Student: What is the target, and where does the binder sit?

Tutor: It is a PhiE125 gp8 family phage protein from Hyphomicrobiales, possibly just one domain of it. The site is a largely helical, hydrophobic surface bordered by charged residues, especially arginines. Every structure and binding outcome here is computed, with nothing measured.

Student: The target sequence is: MPAVLLTAPAAEPLGLADAKAYLRLEHDAEDDLVLALIASARDTVERLTRRVLVAQRWRLDAAAPADGVIALKPRPVRDVEEVRVRRPDGGLDAVDPADWRFDWAAERLTLLRPPPVGRIVEIDMACGYGAPEEIPESLRLALRRLVADGFERRSASDGPPADVAGLLAPYRELRL

The starting minibinder is: SLSSREKYKEILFEILSVFLKEDYGVDINDAEELEAFDPDSVDLDGEDREYFKKIYELVKEYLEANR

Backbone model:
Amino acid sequence: MPAVLLTAPAAEPLGLADAKAYLRLEHDAEDDLVLALIASARDTVERLTRRVLVAQRWRLDAAAPADGVIALKPRPVRDVEEVRVRRPDGGLDAVDPADWRFDWAAERLTLLRPPPVGRIVEIDMACGYGAPEEIPESLRLALRRLVADGFERRSASDGPPADVAGLLAPYRELRL
Amino acid sequence: SLSSREKYKEILFEILSVFLKEDYGVDINDAEELEAFDPDSVDLDGEDREYFKKIYELVKEYLEANR
């Protein structure tokens, strides 16, 4: 089901100062490179985990199932903010919060009074782990290691084996 | 090249550990849970499924080398 970004994250999951500290950089000459490496690392981690990292807001458009249960994406979903049902004429009817339940452990929405099967349901959600420090430690470490790897590779030794490089590259689909 | 490969396996291990735990409830460090997990059961489409399986095998190599 398509999801639409409503509010972009306020920051990268790894800040420039923190990345420079990890790299032991005490000057600003490489800042543009480090910022690009941070964005690349974020893209890699988000793609491989199928998650968004820093708090951001999304709308999910889902076709109503018969049982009223909708799996939510992108993960992690921290909260459901609003649910609307699209009328055939294109109008929107807000669903009373008493008529839906968000199961934060299963990351599912249950409509207690499901609309007709196939009716589009719009779901506004808070996604991501929260602030950068709330991201799982293993992912925070992976981000730092990916930045350090990219920084090291710019002055090039051989780089990673081709199969590994393809798995880590944030722009893999753009290769011809 | 080979030493580079071990570095990337470790990075992939860190990433995969979160994916398996949060999407499938599998603790990658629990041998019984990992053994019971079927990598073909992932809900991923074609190209993404292929890349997951490659990552999974690299991480299995890493875990075997470090046990």
């Amino acid at each position: 089901m398509p999801a639409v970004l409503l509010t972009a994250p306020a920051a990268e999951p790894l800040g420039l100062a923190d990345a420079k500290a990890y790299l032991r950089l005490e000057h600003d000459a490489e800042d543009d490179l480090v910022l690009a490496l941070i964005a690349s690392a974020r893209d890699t981690v988000e793609r491989l985990t199928r998650r968004v990292l820093v708090a951001q807001r999304w709308r999910l458009d889902a076709a109503a199932p018969a049982d009223g249960v909708i799996a939510l994406k992108p993960r992690p979903v921290r909260d459901v903010e609003e649910v609307r049902v699209r009328r055939p004429d294109g109008g929107l009817d807000a669903v009373d919060p008493a008529d839906w339940r968000f199961d934060w452990a299963a990351e599912r929405l249950t409509l207690l009074r499901p609309p007709p099967v196939g009716r589009i349901v719009e779901i506004d959600m808070a996604c991501g782990y929260g602030a950068p420090e709330e991201i799982p430690e293993s992912l925070r470490l992976a981000l730092r290691r990916l930045v350090a790897d990219g920084f090291e590779r710019r002055s090039a030794s051989d780089g990673p084996p081709a199969d590994v490089a393809g798995l880590l590259a944030p722009y893999r689909e753009l290769r011809l | 090249s080979l030493s580079s490969r071990e570095k990337y396996k470790e990075i992939l291990f860190e990433i995969l550990s979160v994916f398996l735990k949060e999407d499938y409830g599998v603790d990658i460090n629990d041998a019984e849970e990992l053994e019971a997990f079927d990598p073909d059961s992932v809900d991923l489409d074609g190209e993404d499924r292929e890349y997951f399986k490659k990552i999974y095998e690299l991480v299995k190599e890493y875990l075997e080398a470090n046990r």

How do they meet?

Tutor: The binder's first helix runs along the site, while its third helix reaches target R50 and L167. Each trial alters the current lead, initially this starting design. Mutations always refer to the binder.

Student: What does I15F do?

Tutor: It is predicted to weaken binding sharply. Binder I15, in the first helix, nestles against target V45, L48 and A142. With phenylalanine, no reliable bound arrangement emerges, suggesting that the ring is too bulky for this pocket.

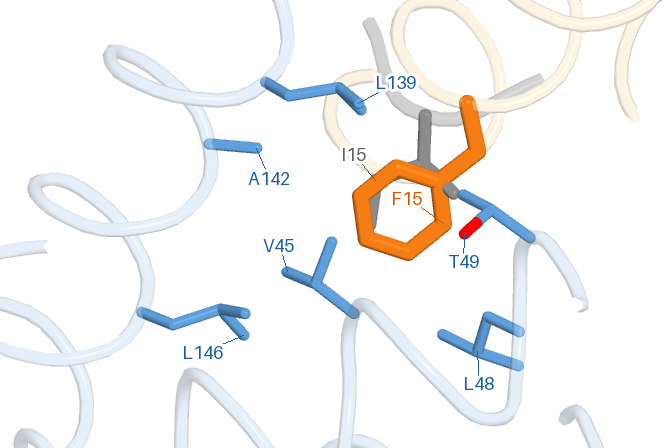
I15F near target V45, L48 and A142, with the old side chain gray, the new one orange and target residues blue. The close-ups each come from a single predicted structure, whose polar contacts are dashed; some don't hold up in repeat predictions, and the text doesn't count them.

Student: What about E22H, E47M and K54R together?

Tutor: Predicted affinity is far lower, and the binder's placement becomes uncertain. Binder E22 had a salt bridge to target R51 and a hydrogen bond to Y129. In the third helix, K54 touched target L167, while E47 had no stable partner. Losing the acid at 22 is a plausible cause, but the mutations cannot be separated.

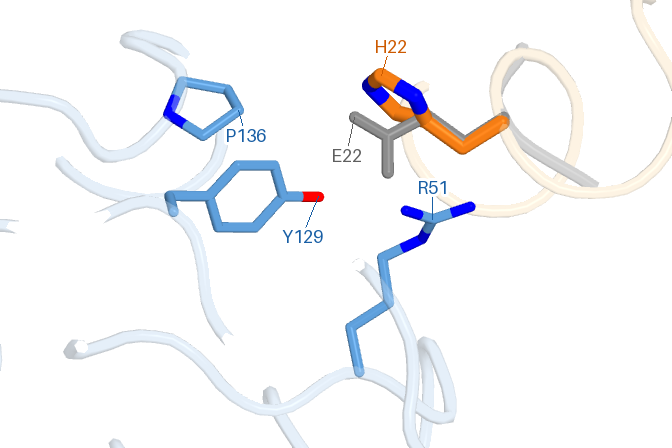
E22H beside target R51, Y129 and P136.

Student: How does Y8R fare?

Tutor: It ranks far worse. Binder Y8 hydrogen-bonds to target D149 and rests against P160, V164 and L168. Arginine could in principle pair with D149, yet it yields no convincing complex. The aromatic ring's fit probably matters here.

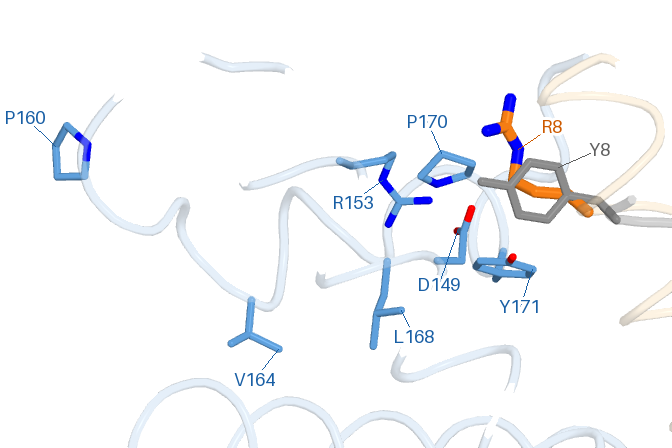
Y8R among target D149, P160, V164 and L168.

Student: And I55A, in the third helix?

Tutor: This design is predicted to bind more tightly and becomes the current lead. Alanine touches target L167, as isoleucine did. Elsewhere, binder S4 and Y8 gain contacts with target R153, and R5 with P161, while L12 loses its packing against target L168 and E14 against S138. The smaller side chain may let the helices settle differently.

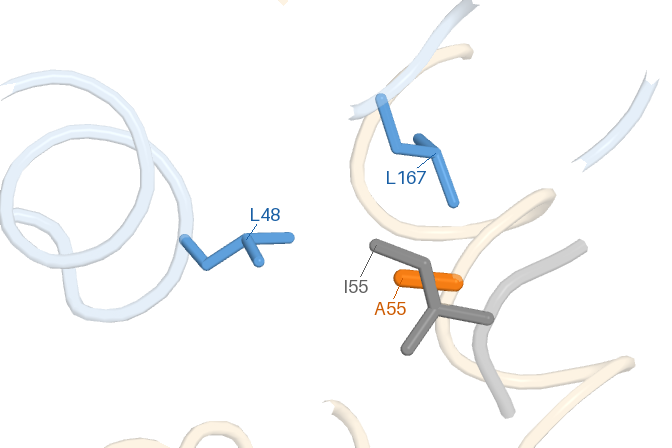
I55A near target L48 and L167.

Student: What follows from L58I?

Tutor: Predicted affinity is lower, so leucine stays. It only grazed target D163, V164 and L167, whereas isoleucine sits against V164. Binder Y51 gains a hydrogen bond to target R47, and binder E10 loses packing against R145. These mixed changes do not clearly explain the result.

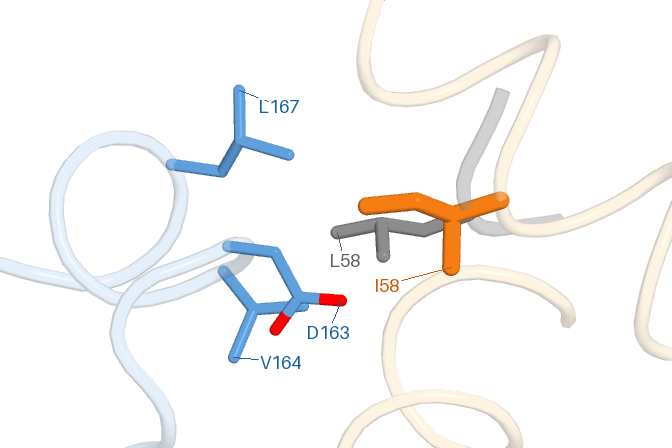
L58I beside target D163, V164 and L167.

Student: Suppose Y8R, I15F and E22R are combined?

Tutor: That is a large predicted loss, with no dependable binding position. It replaces the binder's tyrosine at target D149 and R153, enlarges the residue in the hydrophobic pocket, and puts a positive charge by target R51. Y8R and I15F each ranked far worse alone, so E22R's share is unknown.

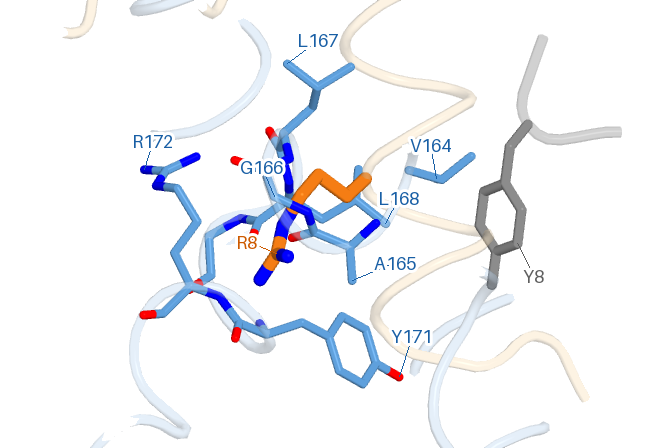
Y8R, with the variant overlaid on the current lead's pose, near target V164, L167 and L168.

Student: What happens with E14I?

Tutor: It is predicted to bind more weakly. Binder E14 had a salt bridge to target R145, a contact with L141 and a backbone hydrogen bond to S138. Isoleucine merely leans on S138, while binder I15 loses target L139 and E22 loses packing against Y129. Its branching near the backbone may fit poorly here.

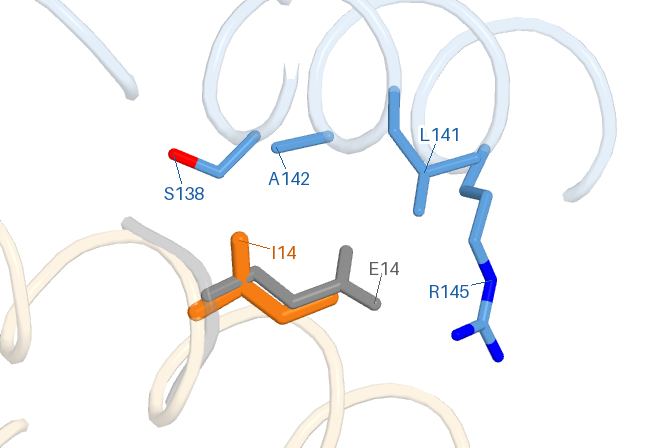
E14I near target S138, L141, A142 and R145.

Student: Does D23E change anything?

Tutor: It is predicted to strengthen binding and joins I55A in the current lead. Glutamate keeps aspartate's salt bridges to target R51 and R75 and also lies against R51. The extra methylene seems to give a better reach, despite bringing the acid near target E107.

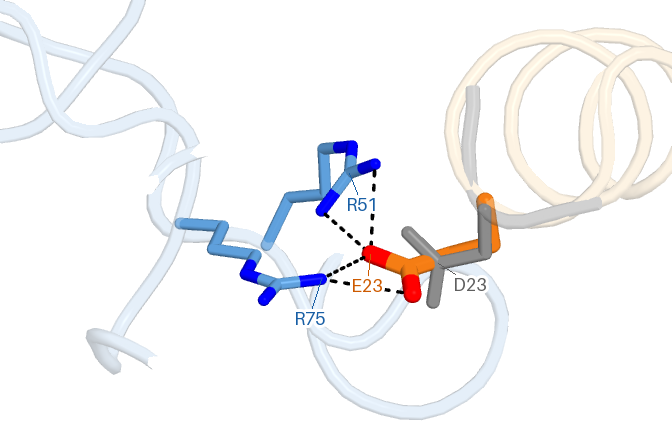
D23E facing target R51 and R75.

Student: How about Y8N?

Tutor: Predicted affinity falls steeply, and the complex is no longer well defined. Binder Y8 hydrogen-bonded to target D149 and R153 while covering P160, P161, V164 and L168. Asparagine can form hydrogen bonds but, like arginine, lacks the broad ring that this surface appears to need.

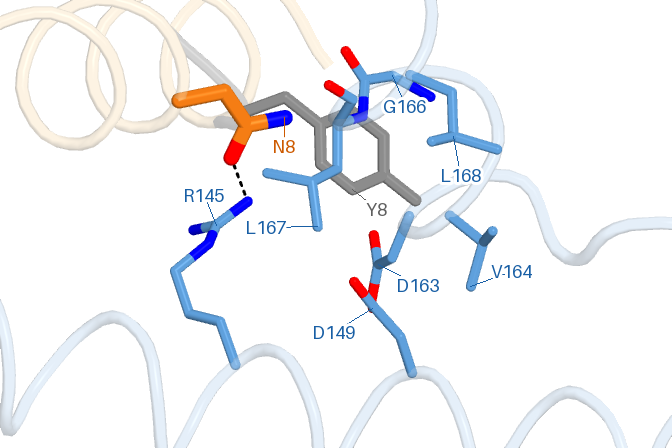
Y8N near target D149, V164 and L168.

Student: Where does V18P rank?

Tutor: It ranks far worse. Binder V18 touched target L139, whereas proline has no lasting contact. Farther away, binder Y8 loses its hydrogen bonds and K7 its salt bridge to target D149, though some new hydrophobic contacts form. Proline cannot donate a backbone hydrogen bond, so it probably distorts the first helix.

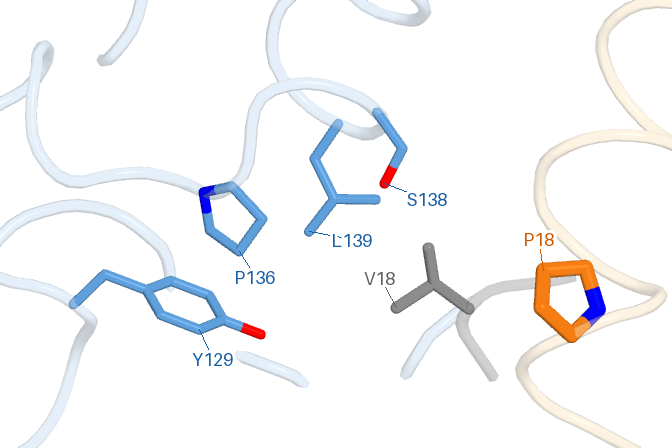
V18P near target P136, S138 and L139.

Student: And K7P?

Tutor: The predicted loss is large. Binder K7 formed salt bridges with target D149 and E152, and proline holds on to neither. Binder Y51 does gain a hydrogen bond to the backbone of target G166. Both the missing charge and strain in the helix could contribute.

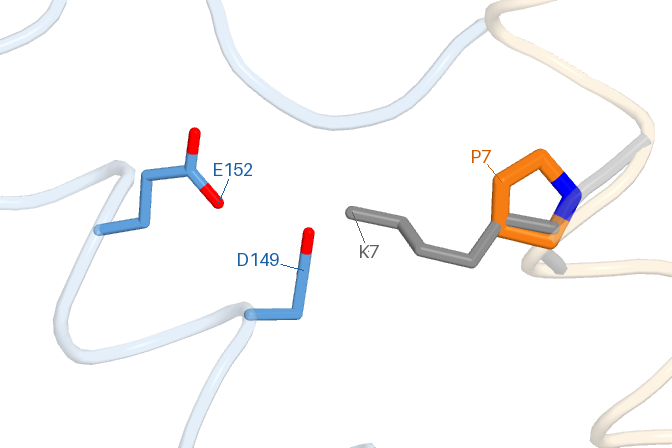
K7P opposite target D149 and E152.

Student: What comes of E23I?

Tutor: It is predicted to bind much more weakly, with no trustworthy placement on the target. Isoleucine cannot replace binder E23's salt bridges to target R51 and R75, which suggests that this position needs charge as well as packing.

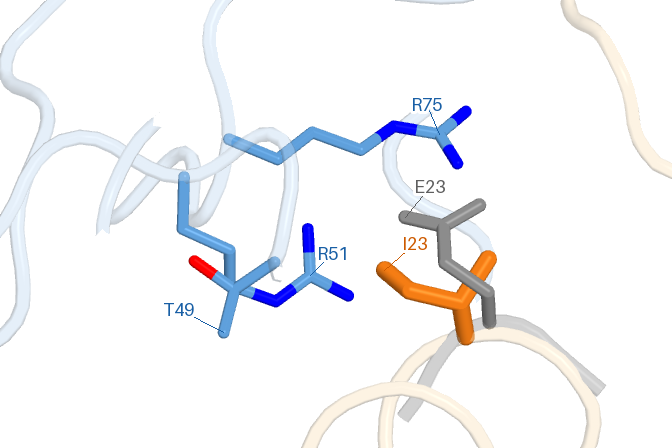
E23I, overlaid on the current lead's pose, near target T49, R51 and R75.

Student: What is the effect of E22D?

Tutor: Predicted affinity is much lower. Aspartate retains the salt bridge to target R51 and the hydrogen bond to Y129, but loses packing against Y129. Binder E23 also stops lying against R51, while K7 gains packing with target D149. Glutamate's length seems important, though these modest shifts hardly explain so large a drop.

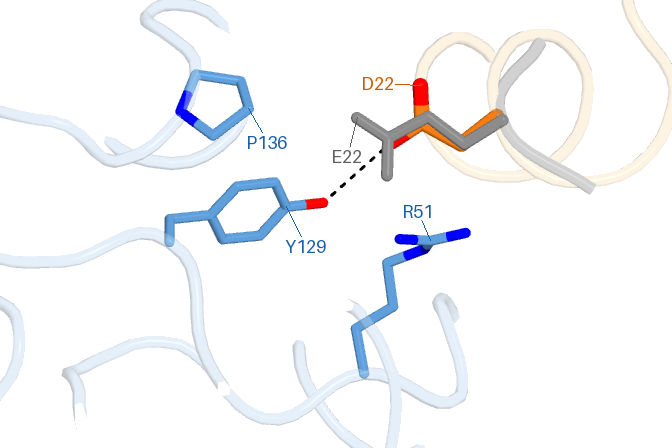
E22D beside target R51, Y129 and P136.

Student: How do E14L, Y51L and A65E do together?

Tutor: They give a predicted gain, and all enter the current lead. Binder L14 gives up the salt bridge and packing with target R145, but keeps S138 and L141 and adds A142, a patch suited to a nonpolar side chain. In the third helix, binder L51 still touches target R47, L167 and R172, without tyrosine's hydrogen bonds or its contact with L48. Position 65 makes no persistent contact before or after. No single mutation can take the credit.

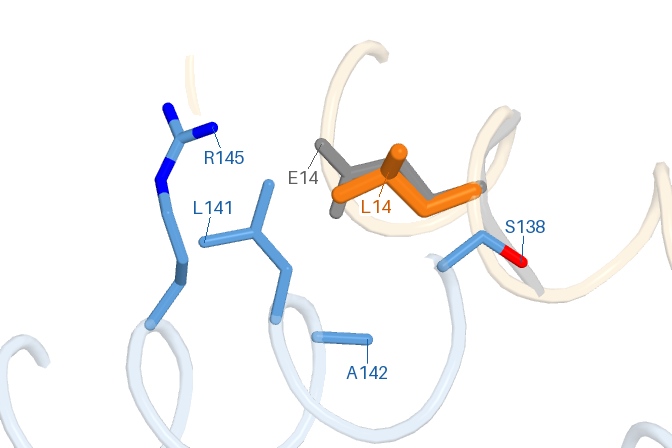
E14L near target S138, L141, A142 and R145.

Student: What about E23K?

Tutor: It is predicted to weaken binding greatly, leaving the bound arrangement unresolved. Where binder E23 paired with target R51 and R75, lysine would probably be repelled. As with isoleucine, the acid is missing.

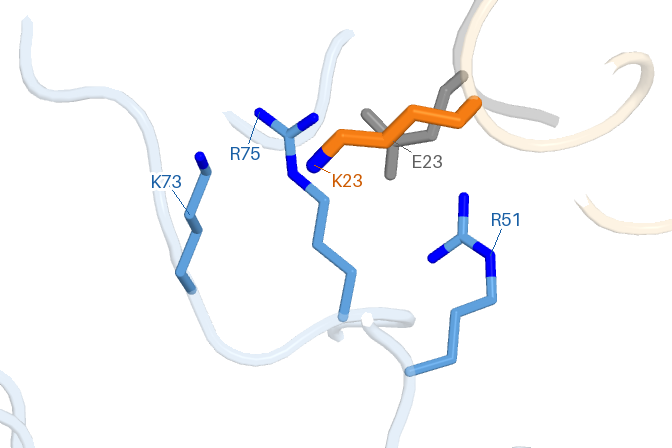
E23K, overlaid on the current lead's pose, near target R51, K73 and R75.

Student: How does I15L compare?

Tutor: It ranks worse. Leucine keeps target V45, L48 and A142 but trades L139 for T49. Binder L14 loses its backbone hydrogen bond to target S138, and binder Y8 and L51 lose packing against R153 and R47, respectively. Taken with I15F, this suggests a pocket selective for shape.

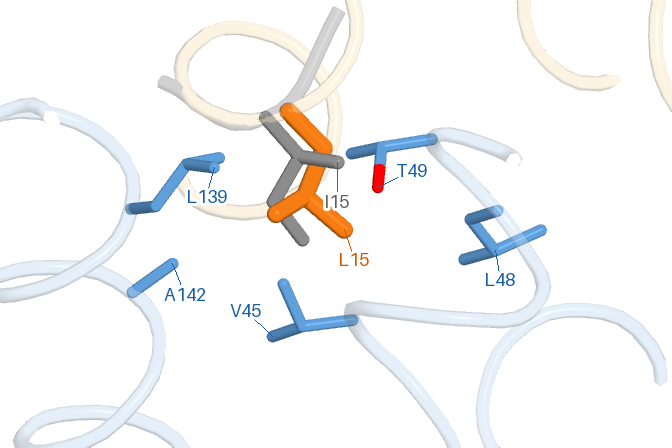
I15L among target V45, L48, T49, L139 and A142.

Student: And its neighbor, with L16F?

Tutor: Predicted affinity is lower. Binder L16 only brushes target L48, and phenylalanine finds no regular partner. Again, binder Y8 loses packing against target R153, and L51 against R47, so the effect may be indirect.

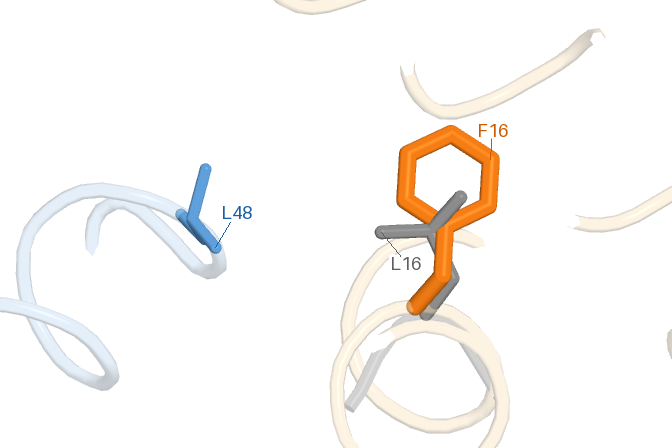
L16F near target L48.

Student: What does L16A give?

Tutor: It brings a large predicted loss. Alanine also lacks a stable target contact, and the same packing by binder Y8 and L51 disappears, although S17 gains a hydrogen bond to target S138. Since larger and smaller residues both rank worse, leucine may support the binder's own fold. The interface contacts alone cannot establish that.

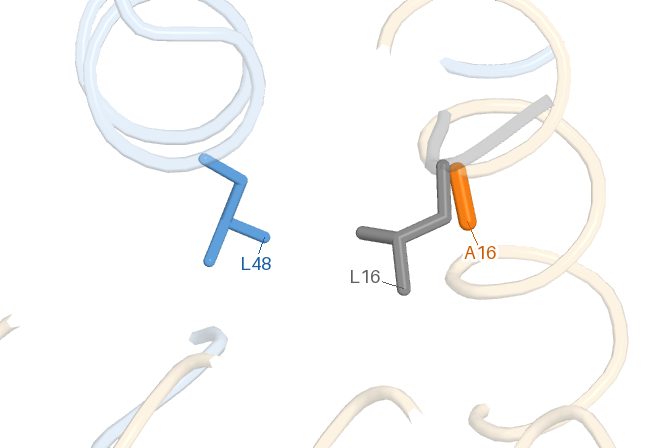
L16A near target L48.

Student: Which design is best overall?

Tutor: The one carrying E14L, D23E, Y51L, I55A and A65E. It is predicted to bind far more tightly than the start, with a confidently modelled interface.

Its sequence is: SLSSREKYKEILFLILSVFLKEEYGVDINDAEELEAFDPDSVDLDGEDRELFKKAYELVKEYLEENR

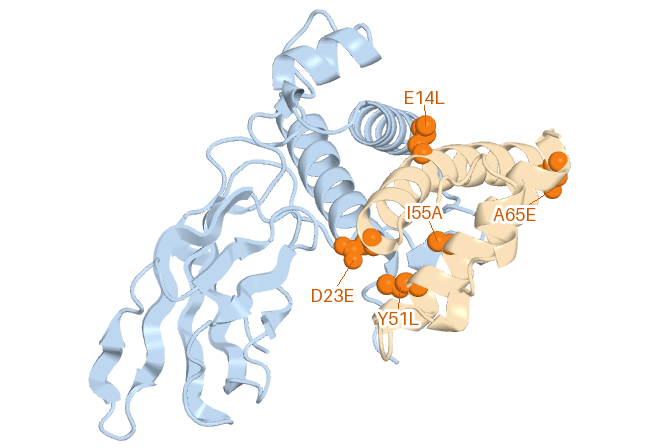
The final complex, with the target pale blue, the binder pale orange and side chains that differ from the start as orange spheres.

Student: So what does this target want from a binder?

Tutor: The predictions favor an unbroken first helix with a hydrophobic middle and charges matched to the target. Binder Y8 supplies a ring and hydrogen bonds at target D149 and R153, while I15 fits between V45, L48, L139 and A142. Binder I11, V18 and F19 extend that nonpolar face. Binder K7 pairs with target D149 and E152, and glutamates at 22 and 23 engage target R51, with E23 also reaching R75.

They also favor leucine at binder 16 and 58, and a small alanine at 55 by target L167. Leucines at binder 14 and 51 are supported only as part of a combination. They disfavor prolines at 7 and 18, arginine or asparagine at 8, isoleucine at 14, phenylalanine or leucine at 15, a shorter acid at 22, and loss of the negative charge at 23.